The target is an aldehyde-activating protein from an unclassified Sphingomonas.

Target sequence: MPFLLPIEGGCRCGRIRFRIDATPMMTMACHCRGCQQMSGSAFSLNVAVPSAALIVTQGEPVIGGLHGEQVRHHHCDHCKSWLFTRIEPDPGFANVRVGALDTPEPFAPFIETWTDEALPWAMTPARHRYPQFPPAEAFGPLLADYAATQAG

Starting minibinder sequence: GSVEDAVVRLVNEDPKAKQDLVNLYILIAAYKATGAAFTRDEIGKRAKRFAEKYGLTELEVTEENAEEVFDLLERAFDRVFKGQ

Folding the sequences together gives this model.
């Protein structure tokens, strides 16, 4: 089913609101230990979107979470909801937490990453699995396959 | 050589350029999969910044040639990452 735009979301307390004005590029579950610790869950569930299409409409997210010099995890300062991740300098895409979306049902993971660190009972029905990150050459076919799957 | 050859040489020598090419490739692939018009404009601007950042004077990016530039960057990517 095509996505209804805009895709809207926010934090648990309602102080932060945002929208996504473009069709998602990819959905993914990351099983790495860092994502387990940051989310308090078996994995982080994410949707990759064009960074320019992710627009904060209410409130002001703060940078939180552990990250290197380039990765910026954005949170609500009041309720601590982890909302989305931007990268500086901006590569053109951002990762949004599916759990922060008002309607998360369409965003089942298409790929799983870092399955080497997965809790074995928390695997998803995602179509593709990678022990770590996908190799660079896999991204083109994965993006095309995801788009074709969403068009049907 | 050609502009494509220059990109391949650059990214084989400079890890930042290599990562920047991977990021451009991802955007181009997403654009081709969905066809979003504002994404094309953004990718073109980013390709121009890539050329400027690394002194690739032979890689000229315009509104008229953006798709040709995307094809060139994909070919350079393929040569670096897909066995060439």
């Amino acid at each position: 089913m095509p996505f209804l735009l805009p895709i809207e979301g926010g934090c648990r307390c309602g102080r932060i609101r945002f929208r996504i004005d473009a069709t998602p590029m990819m959905t993914m579950a990351c099983h790495c230990r860092g994502c387990q610790q940051m989310s308090g869950s078996a994995f982080s569930l994410n949707v990759a979107v064009p960074s320019a299409a992710l627009i904060v409409t209410q409130g002001e997210p703060v940078i939180g979470g552990l990250h290197g010099e380039q990765v910026r995890h954005h949170h609500c300062d009041h309720c601590k909801s982890w909302l989305f991740t931007r990268i500086e300098p901006d590569p053109g895409f951002a990762n949004v937490r599916v759990g922060a979306l008002d309607t998360p049902e369409p965003f089942a993971p298409f790929i799983e990453t870092w399955t080497d660190e997965a809790l074995p009972w928390a695997m998803t029905p995602a179509r593709h699995r990678y022990p770590q990150f996908p190799p660079a050459e896999a991204f083109g076919p994965l993006l095309a396959d995801y788009a074709a799957t969403q068009a049907g | 050589g050609s502009v494509e050859d220059a990109v391949v040489r650059l990214v084989n020598e400079d890890p930042k350029a290599k990562q920047d090419l991977v990021n451009l490739y991802i955007l181009i692939a997403a654009y081709k999969a969905t066809g979003a018009a504002f994404t094309r404009d953004e990718i073109g601007k980013r390709a121009k910044r890539f050329a400027e950042k690394y002194g690739l004077t032979e890689l000229e990016v315009t509104e008229e040639n953006a798709e040709e530039v995307f094809d060139l960057l994909e070919r350079a990517f393929d040569r670096v990452f897909k066995g060439q």

Nothing here was measured: every structure and every effect on binding is a computed prediction.

## Asn23 to His

The first mutation changes binder Asn23, which lies against the target's Pro91 from helix 2, to His. Next to the starting design, this variant is predicted to bind about equally well. The histidine keeps Pro91 and also reaches target Phe93, but the added contact brings no evident benefit. The starting sequence remains the working design.

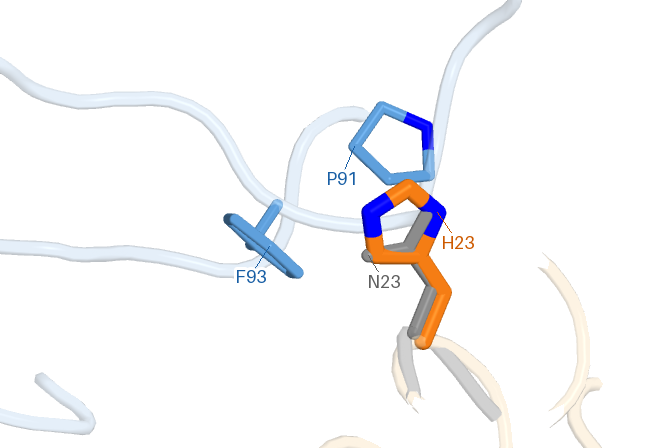
Asn23 to His near Pro91 and Phe93, with the old side chain in gray, the new one in orange and target residues in blue. Throughout, dashed lines are the polar contacts of just the one model drawn; the text counts only contacts that most of the models share.

## Ala33 to Val

Binder Ala33, in helix 2, only grazes the target's Leu143, Ala144 and Ala147. The Val form of the binder is predicted to grip the target less tightly. Valine makes firmer contact with Ala144 and Ala147, so the contacts alone do not explain the loss; a branched side chain may fit poorly between these helices. Ala33 stays.

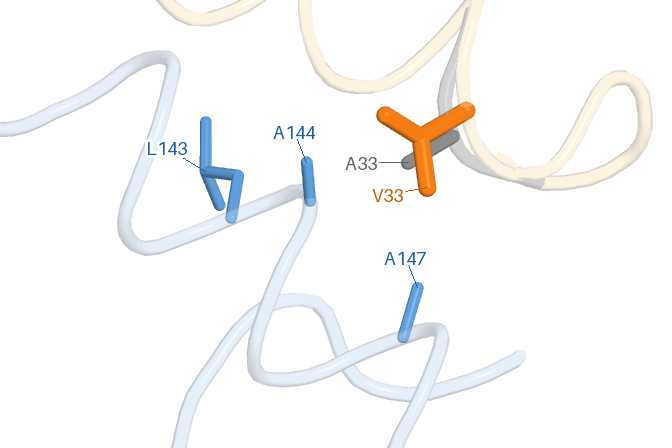
Ala33 to Val beside target Leu143, Ala144 and Ala147.

## Ala36 to Asp

Binder Ala36 sits in the loop between helices 2 and 3, with no lasting target contact. For the Asp variant, we'd expect binding to be stronger than the working design's.

The aspartate settles against target Ala22 and Thr23 and hydrogen-bonds to both the backbone and side chain of Thr23. Elsewhere, binder Leu27, Thr34 and Phe38 gain contacts with target Met25, Thr23 and Ala52, respectively. A short carboxylate is well suited to accepting bonds from an exposed loop, and it probably helps seat the neighboring residues too. Asp36 joins the working design.

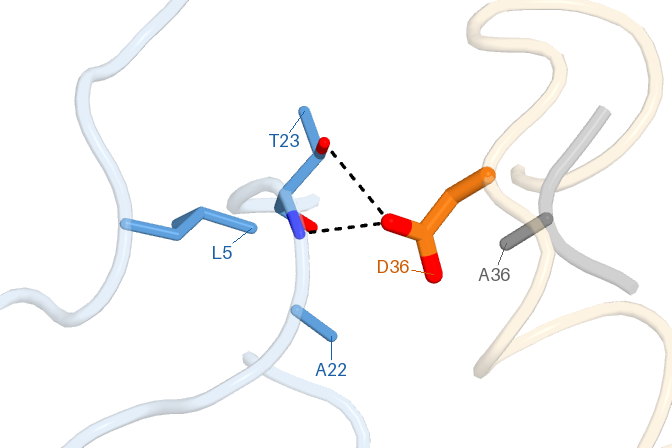
Ala36 to Asp with target Leu5, Ala22 and Thr23.

## Ala30 to Leu

Binder Ala30 rests on the target's Met25 from helix 2. Next to the working design, the Leu variant is predicted to bind far worse. Leucine touches both Met25 and target Pro50, but binder Leu27 loses Met25, Asp36 loses a hydrogen bond to target Thr23, and Arg46 loses target Gly92. The extra bulk likely wedges the surfaces apart, and the mutation is dropped.

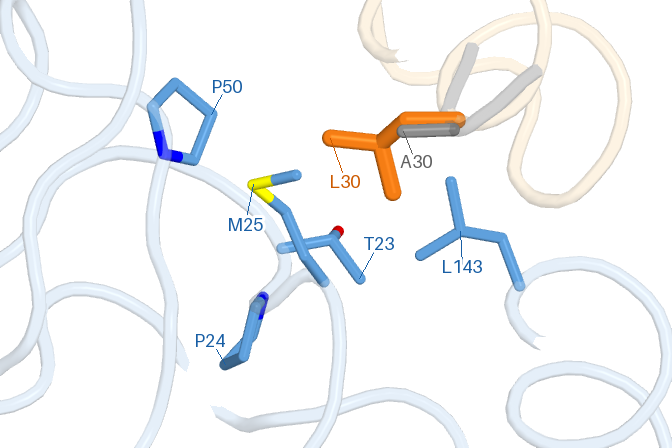
Ala30 to Leu among target Thr23, Pro24, Met25, Pro50 and Leu143.

## Asn23 to His, with Asp36 present

Binder Asn23, still against target Pro91, is changed to His in the updated background. This form is predicted to grip the target about as tightly as the working design.

Histidine now contacts only Pro91. Binder Tyr25 gains a hydrogen bond to the backbone of target Gly140, while Phe38 and Arg46 pick up target Asp21 and Pro91. In exchange, binder Asp36 loses its bonds to target Thr23, and Leu27 loses target Met25. The changes may simply cancel, and Asn23 is retained.

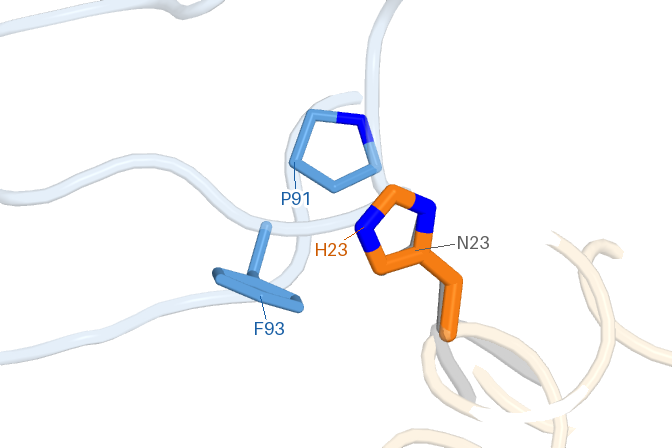
Asn23 to His in the Asp36 background, near target Pro91 and Phe93.

## Asp36 to His

Binder Asp36 touches target Ala22 and hydrogen-bonds to Thr23. For the His variant, we'd expect weaker binding than the working design's. Histidine merely brushes Thr23. Binder Phe38 gains contacts, but Leu27 and Ala30 lose target Met25, and Thr34 loses Thr23. Although histidine can form hydrogen bonds, its ring apparently cannot match the carboxylate's geometry here. Asp36 stays.

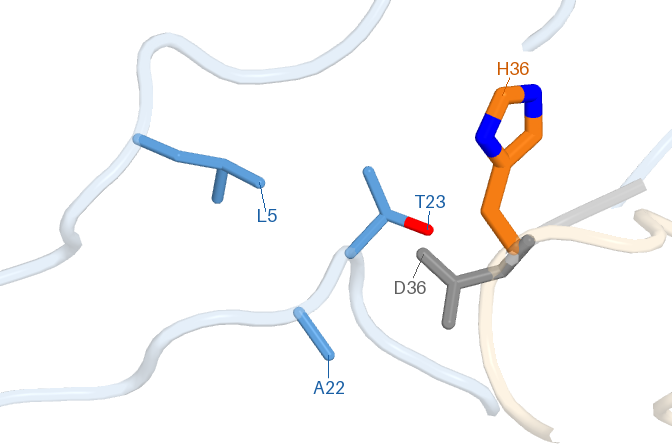
Asp36 to His with target Leu5, Ala22 and Thr23.

## Glu42 to Tyr

Binder Glu42, in helix 3, makes only glancing contact with target Ala52. Next to the working design, the Tyr variant is predicted to bind better.

Tyrosine lies against target Pro50, Ala52 and Gly92 and hydrogen-bonds to Ser51 and Asp90. Binder Phe38 and Thr39 gain target Asp21 and Pro50, and Arg46 adds a bond to the backbone of target Pro91. The site seems to suit both halves of tyrosine: a ring to cover nonpolar surface and a hydroxyl to meet polar groups. Tyr42 is carried forward alongside Asp36.

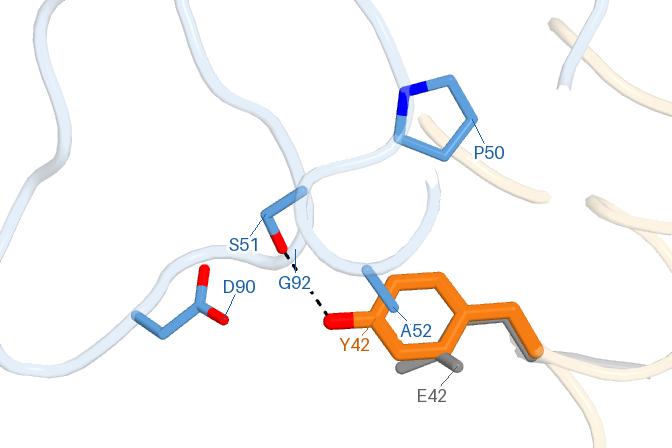
Glu42 to Tyr among target Pro50, Ser51, Ala52, Asp90 and Gly92.

## Arg46 to Tyr

From helix 3, binder Arg46 forms a salt bridge with target Asp90, hydrogen-bonds to the backbone of Asp90 and Pro91, and touches Gly92. The Tyr form is predicted to grip the target less tightly. The ring only leans on Pro91, and binder Asp36 also loses its bonds to target Thr23. A neutral ring presumably cannot replace a positive group that serves both an acid and backbone carbonyls. Arg46 is kept.

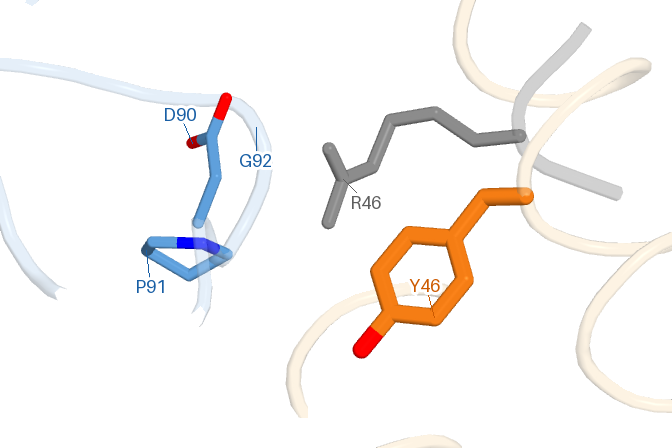
Arg46 to Tyr beside target Asp90, Pro91 and Gly92.

## Thr34 to Ile

Binder Thr34, late in helix 2, contacts target Thr23. For the Ile variant, we'd expect binding to be much weaker than the working design's. Isoleucine still touches Thr23, but nearby binder Asp36 loses both target Ala22 and its bonds to Thr23. The larger, wholly nonpolar side chain may displace the binder's loop, so Thr34 remains.

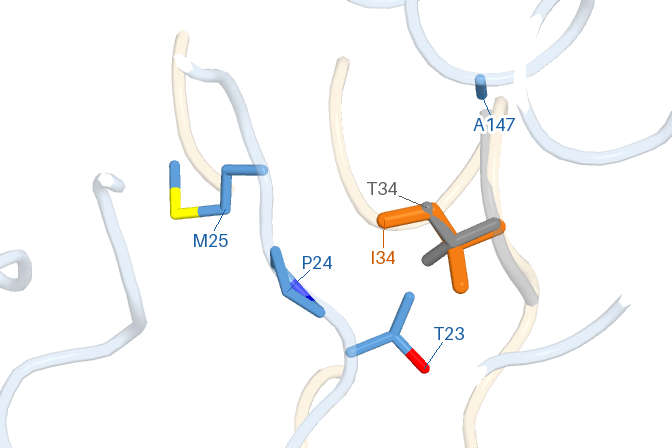
Thr34 to Ile near target Thr23, Pro24, Met25 and Ala147.

## Ala30 to Val

Binder Ala30, resting on target Met25, is now changed to Val. Next to the working design, this variant is predicted to bind worse. Valine keeps Met25 and adds target Leu143, while binder Thr39 loses target Pro50. As with leucine, an added contact comes with a loss elsewhere, suggesting little spare room. Ala30 stays.

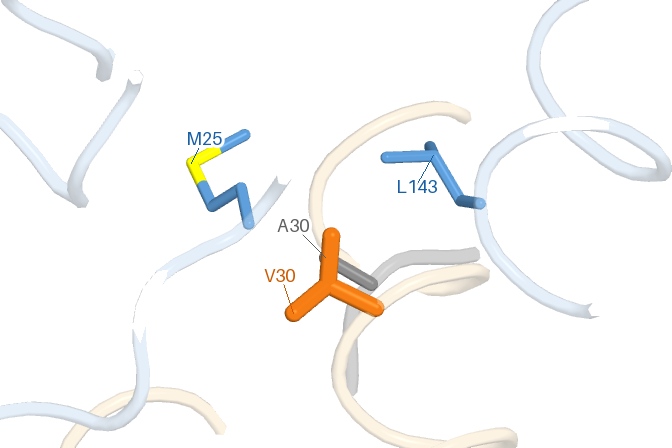
Ala30 to Val with target Met25 and Leu143.

## Ile26 to Glu

Binder Ile26, in helix 2, nestles against target Phe93 and Phe139. The Glu form is predicted to grip the target far less tightly. Glutamate keeps only Phe139, and binder Leu27 loses Phe93 as well. Placing a charge in this aromatic patch probably costs it water without supplying a partner. The mutation is discarded.

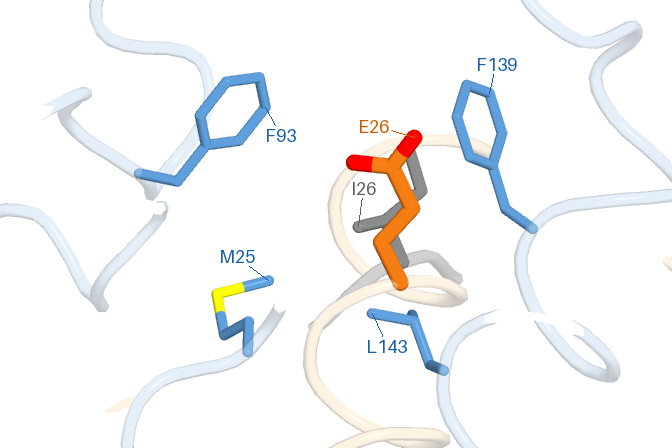
Ile26 to Glu among target Met25, Phe93, Phe139 and Leu143.

## Gly1 to Ser

Gly1, at the binder's N-terminus, has no persistent contact with the target. For the Ser variant, we'd expect binding on par with the working design's. Serine also stays clear of the target, which likely explains the lack of effect. The working design is unchanged.

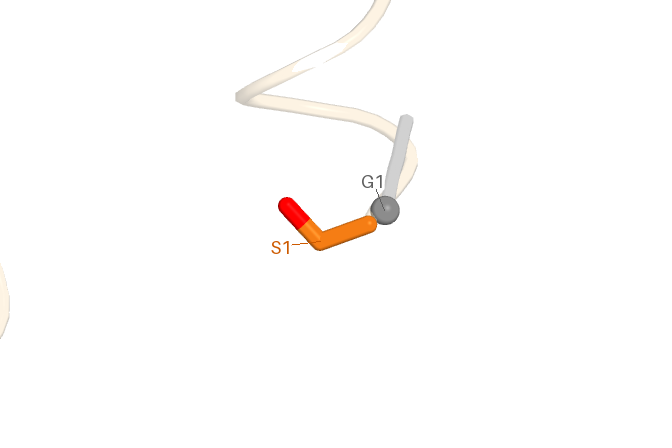
Gly1 to Ser, with no target residue close enough to draw.

## Leu27 to Gln

Binder Leu27, in helix 2, contacts target Met25, Gly92 and Phe93. Next to the working design, the Gln variant is predicted to bind far worse.

Glutamine keeps Met25 and Gly92 and even hydrogen-bonds to the Gly92 backbone. However, both it and binder Ile26 lose Phe93, while binder Phe38 and Thr39 lose target Asp21 and Pro50. The new bond seems poor compensation for disturbed hydrophobic packing. Leu27 is retained.

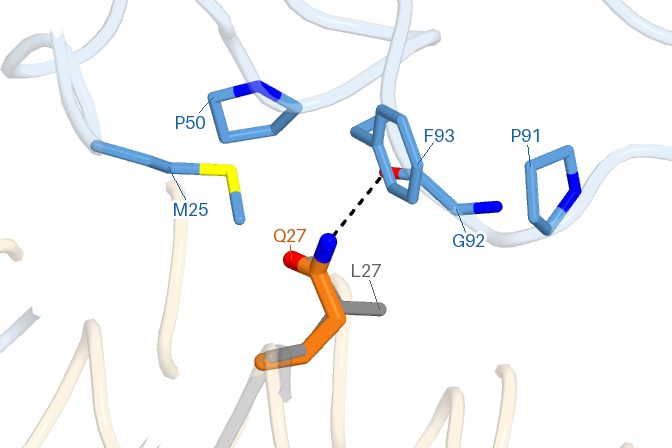
Leu27 to Gln among target Met25, Pro50, Pro91, Gly92 and Phe93.

## Ala30 to Arg

Binder Ala30, against target Met25, is next replaced with Arg. This form is predicted to grip the target far less tightly. No reliable bound arrangement emerges, so its contacts cannot be interpreted. A long, charged side chain plausibly cannot fit where even valine and leucine are unfavorable. Ala30 stays.

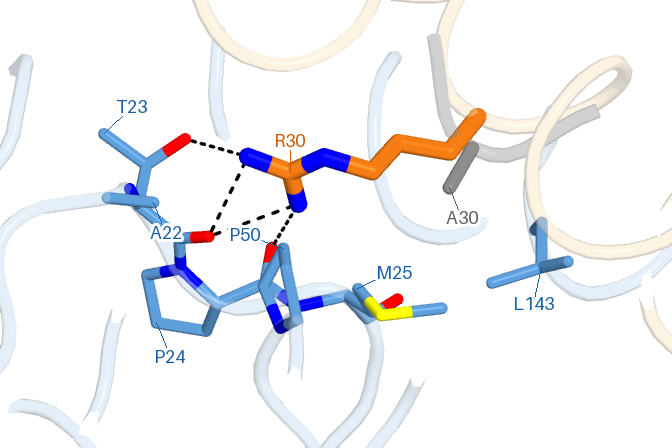
Ala30 to Arg, with target residues including Thr23, Met25, Pro50 and Leu143.

## Asp36 to Phe

Binder Asp36, which touches target Ala22 and bonds to Thr23, is changed to Phe. For this variant, we'd expect binding to be much weaker than the working design's. The ring only skims Thr23, and binder Thr34, Phe38 and Thr39 lose target Thr23, Asp21 and Pro50, respectively, though Phe38 gains Pro50. Together with the alanine and histidine results, this suggests that the site rewards a compact hydrogen-bond acceptor. Asp36 is kept.

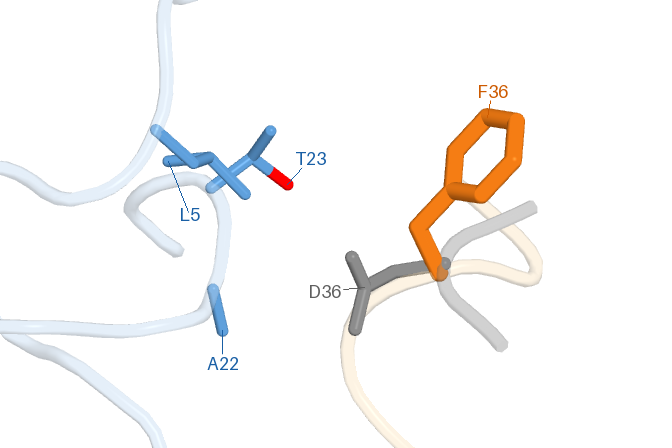
Asp36 to Phe with target Leu5, Ala22 and Thr23.

## Phe77 to Ile

Binder Phe77, in helix 4, lies against target Ala136 and Glu137. Next to the working design, the Ile variant is predicted to bind about equally well. Isoleucine holds no regular target contact, and binder Val22 loses Ala136. Meanwhile binder Tyr25 bonds to the backbone of Glu137, and Phe81 gains contact with that residue. These neighbors may make up the difference. Phe77 remains.

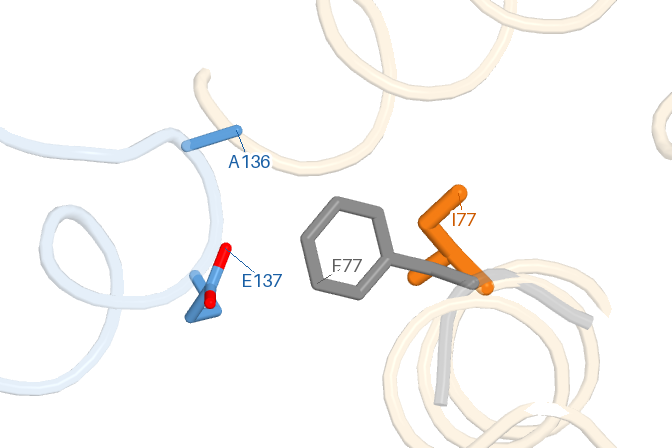
Phe77 to Ile beside target Ala136 and Glu137.

## What the target favors

The best design combines Ala36 to Asp with Glu42 to Tyr. Its interface is modelled with confidence, and it is predicted to bind far better than the starting design.

Final sequence: GSVEDAVVRLVNEDPKAKQDLVNLYILIAAYKATGDAFTRDYIGKRAKRFAEKYGLTELEVTEENAEEVFDLLERAFDRVFKGQ

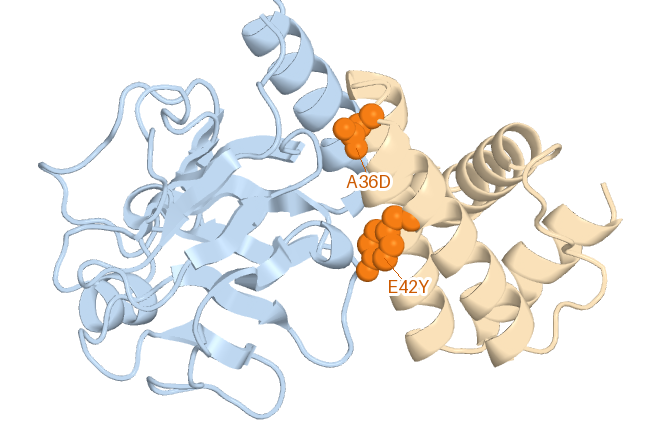
The final complex, with the target in pale blue, the binder in pale orange, and Asp36 and Tyr42 as orange spheres.

The predictions favor a nonpolar center on binder helix 2, with Ile26 and Leu27 covering target Met25, Phe93 and Phe139. Glutamate at 26 or glutamine at 27 carries a large predicted cost. Binder positions 30, 33 and 34 do best staying small, as Ala, Ala and Thr: every enlargement tried there weakens predicted binding, even when it adds contacts.

Around that center, the predictions favor well-matched polar groups on the binder: Asp36 for target Thr23, Tyr42 for the patch formed by Pro50, Ser51, Ala52, Asp90 and Gly92, and Arg46 for Asp90 and the nearby backbone. Rings at 36 and tyrosine at 46 are best avoided. Binder positions 1, 23 and 77 tolerate the mutations tried, without a predicted gain. Both predicted improvements come from positions that had little or no target contact, given side chains that supply packing and hydrogen bonds together.